The target was a cyclic nucleotide-binding domain-containing protein from Enterococcaceae.

Target sequence: MARLIENEIVVDYYKSKLDSRFPKYLQMNLFEYSGNEDIVIEQKSIQSLYYLVAGEVKVYNVLENGEEFVVAINSSPEIFGEIEFFQNVDTLYNIKSLGTSYMLVINFVELNKNADNLQLNHFLTEKLSRKLYVKSNNSIIHLNLSIDGRLANIIYHKTKEENSNIITLNIRETAAIINSSHRHVNRVLQRWDKKQIITRNSGTINVRDLSFFEDFSLDRSYKFQ

Starting minibinder sequence: MSDIFDLIDLASLAGDPDEVEAAVPEVVAEYRDSDSAEGQEQLREALEELREIEEEIEEEEER

This is the structural model for those sequences.
Amino acid sequence: MARLIENEIVVDYYKSKLDSRFPKYLQMNLFEYSGNEDIVIEQKSIQSLYYLVAGEVKVYNVLENGEEFVVAINSSPEIFGEIEFFQNVDTLYNIKSLGTSYMLVINFVELNKNADNLQLNHFLTEKLSRKLYVKSNNSIIHLNLSIDGRLANIIYHKTKEENSNIITLNIRETAAIINSSHRHVNRVLQRWDKKQIITRNSGTINVRDLSFFEDFSLDRSYKFQ
Amino acid sequence: MSDIFDLIDLASLAGDPDEVEAAVPEVVAEYRDSDSAEGQEQLREALEELREIEEEIEEEEER
Repeated sequence: MARLIENEIVVDYYKSKLDSRFPKYLQMNLFEYSGNEDIVIEQKSIQSLYYLVAGEVKVYNVLENGEEFVVAINSSPEIFGEIEFFQNVDTLYNIKSLGTSYMLVINFVELNKNADNLQLNHFLTEKLSRKLYVKSNNSIIHLNLSIDGRLANIIYHKTKEENSNIITLNIRETAAIINSSHRHVNRVLQRWDKKQIITRNSGTINVRDLSFFEDFSLDRSYKFQ
Repeated sequence: MSDIFDLIDLASLAGDPDEVEAAVPEVVAEYRDSDSAEGQEQLREALEELREIEEEIEEEEER
């Protein structure tokens, strides 16, 4: 259960972390979420904007077979509810805390009272534009590659970014961005290790056959928020 | 007492914004429910020190 934090010292601290274009005089409530706690439930009425000021959340849908489809793992700072606000639609995703997380929550009525605020509108426009850019870029990768190919794309571009055939992967984040599970990612890596395409050592991957991965380059890497 | 200010000192010595950000929830959890004026003043002091450290890190990164 979310905890409303009324201590003004704590509230003022987290308000100080808001983007300078976001008006601090808006009526806001600060909520603390424990790890693995529901923040937003998909396909429900939503009346507030959520501003993640500390912590990390999982953004996902639940498929008809009950399995989770993870859309993103987001760390502070990030906002949620802005799409639903402008489109006047029910929530698009579930959002769940991964560890202790803090949200400043602003009711849509309060946002509407400030609809002419240029700085606020610039902030929201920039956030929506960034989300669209990331989604658009990553959708091209998803349309052109299987899940295994998406993993290969990440590995290839990481070798180029790090200028090394020895790389590290965050399995949880990788699985989320390619729309898979950490179990599937590990299974694919184990198969490539067995075939000597890579060698796995405790947290690192040595790419033994770079040309295998180059076929999945697309000359396009994933973008992040 | 080995307290939250020791954690703040370690975060400051690290000079890492992630360590500073990780310390804030610990400070909040330690003091947020204190009824005493002394506990609330310690909360204020701890959060203010963390903010000053964050500002110092940001200023050095801009240079």

All structures and binding outcomes described here were predicted by computation, and none was measured.

## Mutant 1

With p.Val28Ile + p.Leu47Tyr + p.Arg51Lys, binding was predicted to be poorer than that of the starting design, which remained the baseline. Binder Val28 had rested on target Val10, and Leu47 on target Ile9, Val10 and Tyr13, while Arg51 lay at the margin. The mutant could not be placed reliably, perhaps because larger side chains crowded this hydrophobic patch.

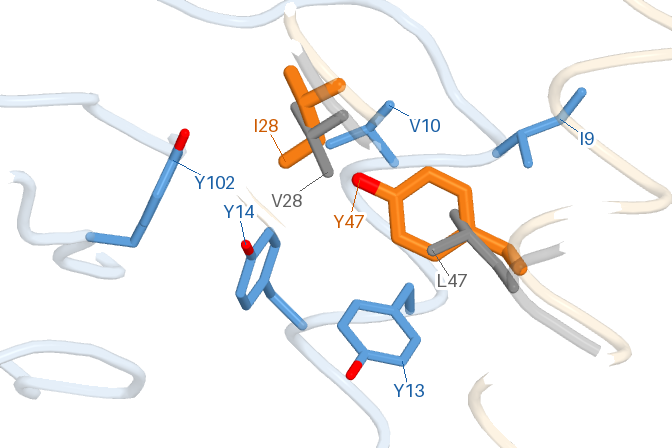
Binder p.Leu47Tyr and p.Val28Ile near target Ile9, Val10 and Tyr13, with old side chains gray, new ones orange and target residues blue. Throughout, dashed lines are the polar contacts of just the one model drawn; some don't hold up in repeat predictions, and the text doesn't count them.

## Mutant 2

Once p.Glu21Arg + p.Leu47Tyr + p.Glu54Ser was introduced, the modelled grip was looser than the baseline's. Binder Glu21 had hydrogen-bonded to target Ser76, and Glu54 had engaged target Tyr13 and Lys17. No dependable complex emerged. Tyr47 again fell under suspicion, but the loss of either carboxylate could also have been responsible.

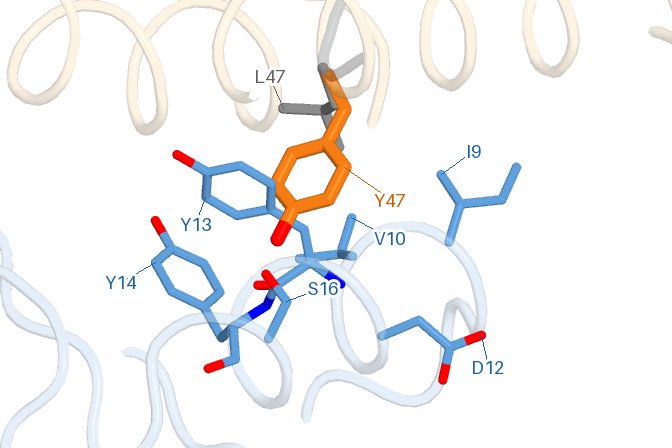
Binder p.Leu47Tyr, laid onto the baseline pose, near target Ile9, Val10 and Tyr13.

## Mutant 3

The p.Ile8Val + p.Val24Leu + p.Arg32Ala mutant looked like a worse binder in the predictions. Binder Ile8 had no stable contact, but Val24 had lain against target Tyr13 and Tyr14, and Arg32 had formed a salt bridge with target Glu32. The mutant's position was uncertain, so crowding at the tyrosines could not be distinguished from loss of the bridge.

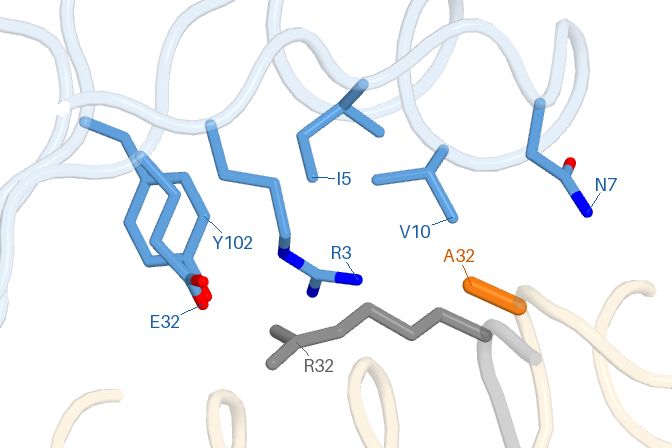
Binder p.Arg32Ala near target Arg3, Asn7 and Glu32.

## Mutant 4

The pair p.Pro25Ile + p.Glu49Arg was predicted to improve binding greatly, and it became the baseline. In the binder's second helix, Pro25 had touched only target Tyr102, whereas Ile25 also reached Ala54 and Thr100. Binder Glu21 settled against target Ala54, and Arg32 gained a backbone hydrogen bond to target Asn7. Isoleucine plausibly covered the strand surface better and restored the backbone amide hydrogen that proline lacks. Position 49 made no lasting contact, although an effect of its charge was not excluded.

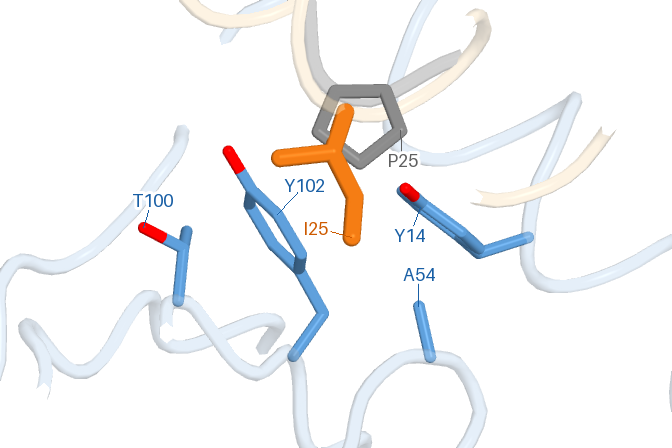
Binder p.Pro25Ile near target Ala54, Thr100 and Tyr102.

## Mutant 5

The computed affinity of p.Arg32Lys + p.Arg44Phe was seemingly lower than the baseline's. Binder Lys32 kept the salt bridge to target Glu32 and added contact with Ile5, while Phe44 leaned on target Ile9 as the arginine had. These contacts did not explain the decline.

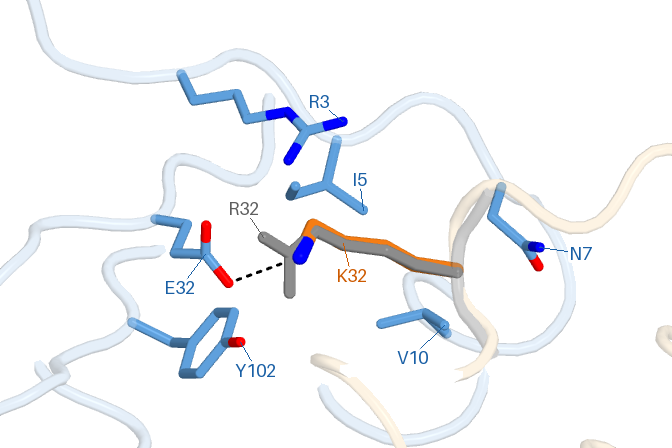
Binder p.Arg32Lys near target Arg3, Ile5 and Glu32.

## Mutant 6

The combination p.Glu21Val + p.Ala29Gly + p.Leu43Glu was expected to weaken binding severely. Baseline Glu21 hydrogen-bonded to target Ser76 and the Gly55 backbone, which a valine side chain cannot do. Binder Leu43 covered target Ile9 and Val10, an unpromising site for a charge, and glycine at the peripheral position 29 may have loosened the helix. With no credible pose, these explanations could not be separated.

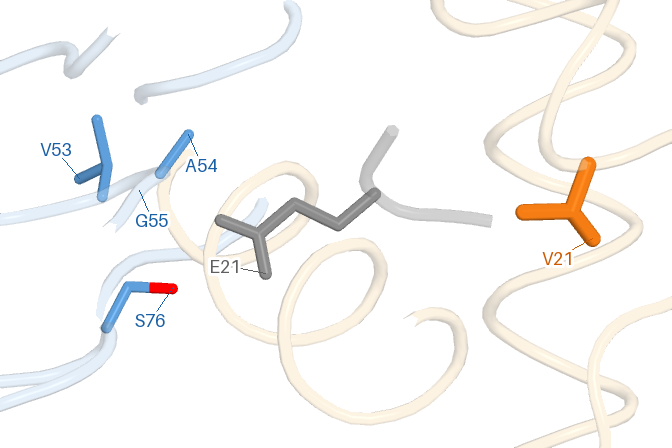
Binder p.Glu21Val, laid onto the baseline pose, near target Ala54, Gly55 and Ser76.

## Mutant 7

With p.Glu21Leu + p.Ile25Val, binding was predicted to be much poorer. Binder Leu21 lost the hydrogen bonds to target Gly55 and Ser76 and only grazed the surface. The shorter Val25 kept target Thr100 but lost Ala54 and Tyr102, and binder Val24 parted from target Tyr14. Both polar anchoring and hydrophobic reach appeared to have suffered.

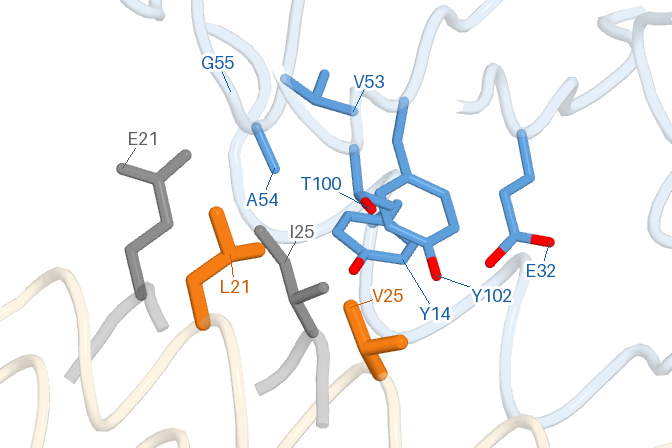
Binder p.Ile25Val and p.Glu21Leu near target Ala54, Gly55, Thr100 and Tyr102.

## Mutant 8

Once p.Glu21Gln + p.Arg32Met + p.Glu52Gln was made, the predicted grip was about as tight as before, and the baseline was retained. Binder Gln21 kept only the bond to target Ser76. Met32 exchanged the salt bridge for packing against target Ile5, Asn7 and Val10, and removed a positive charge from beside target Arg3. This may have offset reduced packing by binder Ile25 and Val28. Position 52 stayed outside the interface.

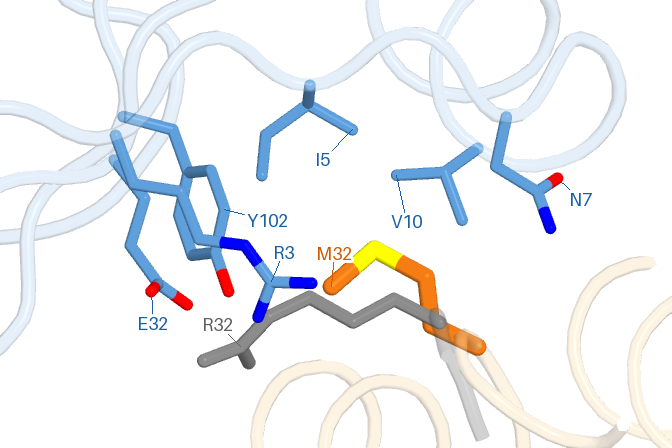
Binder p.Arg32Met near target Arg3, Ile5, Asn7 and Val10.

## Mutant 9

The p.Val24Ala + p.Glu54Asp mutant looked like a better binder in the models and became the baseline. Binder Ala24 kept target Tyr13 but gave up Tyr14, while Asp54 kept the salt bridge to target Lys17 without the hydrogen bond to Tyr13. Lost contacts did not account for a gain, although smaller side chains might have let the helices sit more comfortably.

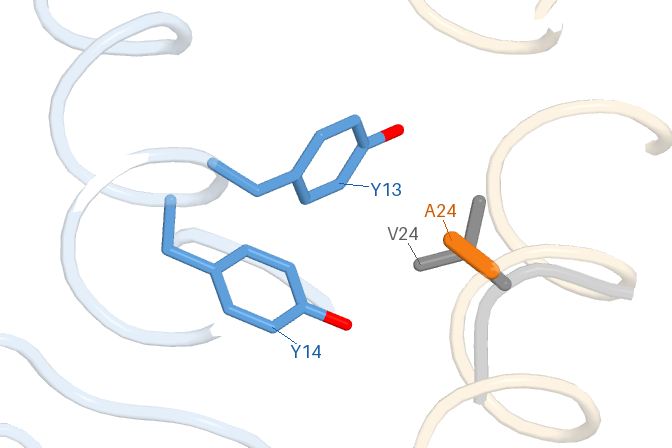
Binder p.Val24Ala near target Tyr13 and Tyr14.

## Mutant 10

The set p.Leu10Ile + p.Glu21Gln + p.Ala24Leu considerably impaired predicted binding. Binder position 10 remained uninvolved, Leu24 failed to hold target Tyr13, and Gln21 left target Gly55 and Ser76. Binder Gln40 also lost its hydrogen bond to target Asn7, while new contacts elsewhere suggested a shifted pose. Since mutant 8 had accommodated Gln21, the bulk of Leu24 was the likelier cause.

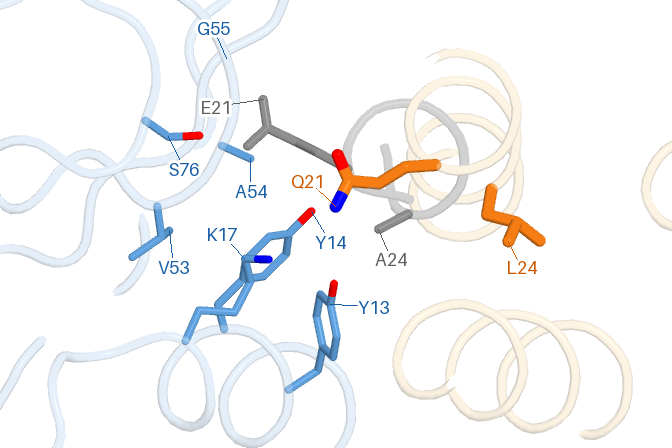
Binder p.Glu21Gln and p.Ala24Leu near target Tyr13, Tyr14, Gly55 and Ser76.

## Mutant 11

For p.Asp33Tyr + p.Leu43Lys, the modelled affinity was seemingly far below the baseline's. The mutations removed the carboxylate that paired the binder's loop with target Arg3 and put a charge where Leu43 had met target Ile9 and Val10. No reliable complex was obtained. Together with mutant 6, this suggested that position 43 tolerated neither charge, although neither was tested alone.

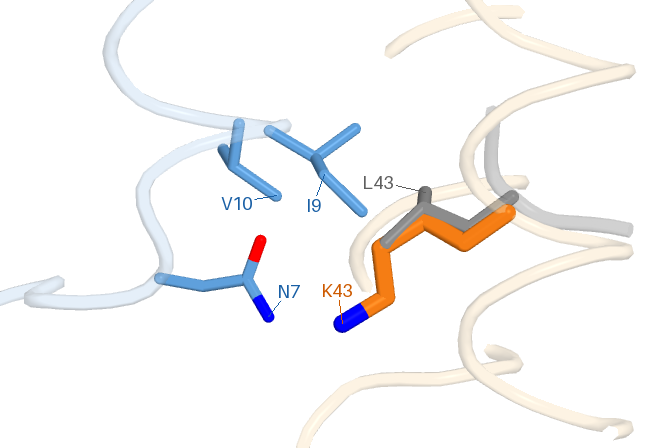
Binder p.Leu43Lys near target Asn7, Ile9 and Val10.

## Mutant 12

The pair p.Asp33Trp + p.Leu50Tyr was expected to weaken binding sharply. Binder Asp33 had bridged to target Arg3, whereas Leu50 had only brushed target Tyr13. The mutant again lacked a trustworthy pose. An aromatic ring was apparently a poor substitute for the loop's negative charge, although Tyr50 may have contributed.

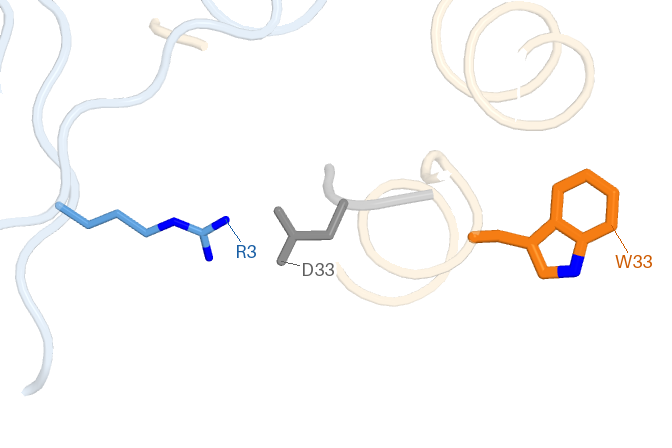
Binder p.Asp33Trp, laid onto the baseline pose, near target Arg3.

## Mutant 13

With p.Arg32Asp + p.Leu47Val, modelled binding was poorer. Binder Asp32 paired with target Arg3, but the bridge to target Glu32 disappeared, as did that between binder Asp33 and Arg3. The adjacent aspartates may therefore have competed for one partner. Binder Val47 kept target Tyr13 and added Ile9, so its contacts revealed no obvious defect.

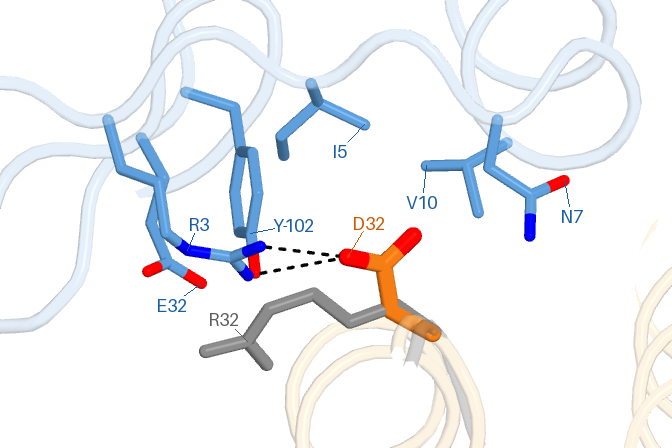
Binder p.Arg32Asp near target Arg3, Ile5 and Glu32.

## Mutant 14

Once p.Ala24Val + p.Asp54Glu + p.Glu62Ala was introduced, the computed grip loosened. Binder Val24 regained target Tyr14 and Glu54 regained its hydrogen bond to target Tyr13, while position 62 made no contact. This reversal of mutant 9 supported its result and indicated that additional contacts did not necessarily mean a better fit.

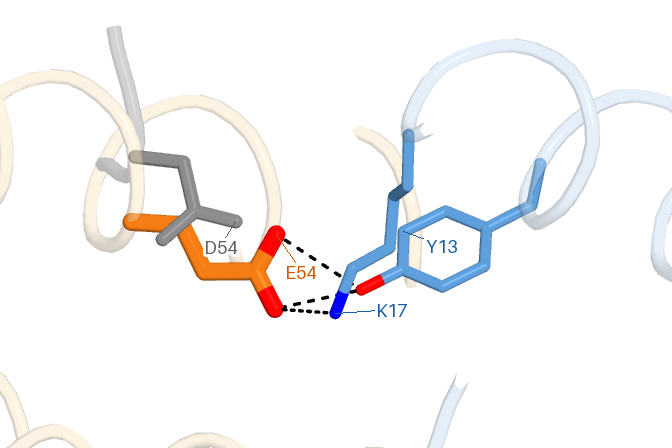
Binder p.Asp54Glu near target Tyr13 and Lys17.

## Mutant 15

The p.Glu21Gln + p.Arg32Met + p.Asp54Glu mutant looked neither better nor worse in predicted binding, and was not adopted. Binder Gln21 preserved the glutamate's contacts, Met32 again lay against target Ile5, Asn7 and Val10, and Glu54 engaged target Tyr13 and Lys17. The tolerance of Glu54 here hinted that position 24 had mattered more in mutants 9 and 14.

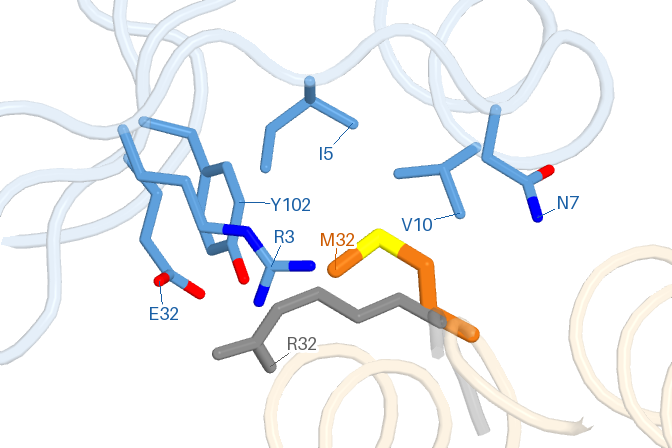
Binder p.Arg32Met near target Ile5, Asn7, Val10 and Glu32.

## Mutant 16

The combination p.Phe5Glu + p.Ala29Val + p.Ser34Asp was predicted to improve binding, and it became the baseline. Binder Val29 lightly touched target Glu32, Thr100 and Tyr102, while positions 5 and 34 made no persistent contact. Binder Val28 gained target Tyr14, and Arg32 packed against target Glu32 but lost its backbone bond to Asn7. Valine may have filled the edge of the interface, but its effect was not separated from that of the added charges.

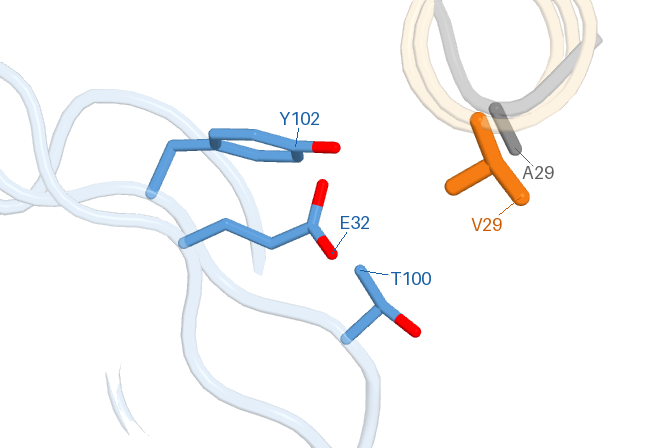
Binder p.Ala29Val near target Glu32, Thr100 and Tyr102.

## The resulting design and the target's preferences

Mutant 16 was the best design overall and was predicted to bind far better than the starting sequence. It carried p.Phe5Glu + p.Val24Ala + p.Pro25Ile + p.Ala29Val + p.Ser34Asp + p.Glu49Arg + p.Glu54Asp.

Final sequence: MSDIEDLIDLASLAGDPDEVEAAAIEVVVEYRDDDSAEGQEQLREALERLREIDEEIEEEEER

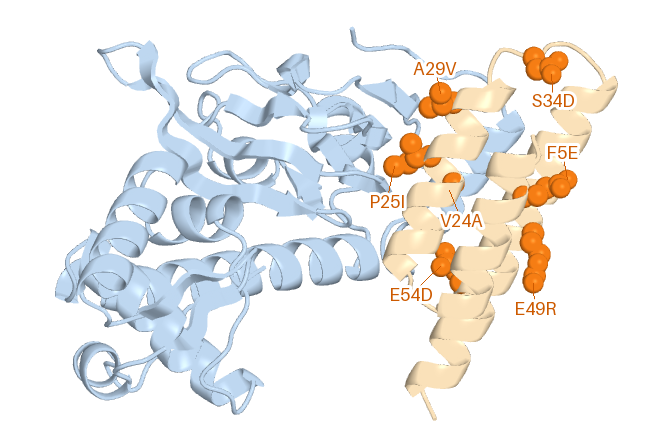
The final complex, with the target pale blue, the binder pale orange and side chains differing from the start shown as orange spheres.

The predictions favored an aliphatic core on the binder's second and third helices: Ile25 against target Ala54, Thr100 and Tyr102, Val28 against Val10, Tyr14 and Tyr102, Leu43 against Ile9 and Val10, and Leu47 and a small Ala24 against Tyr13. Around this core, they favored a hydrogen-bonding glutamate or glutamine at binder position 21 for target Gly55 and Ser76, Asp33 for target Arg3, and an acidic residue at 54 for target Lys17. Binder position 32 accepted arginine or methionine, while Gln40 and Arg44 retained their contacts with target Asn7 and Ile9, respectively.

The models argued against hydrophobic residues at binder position 21, larger residues at 24, proline or valine at 25, aromatics at 33, charges at 43 and tyrosine at 47. Because every mutant combined several mutations, these preferences remained inferences.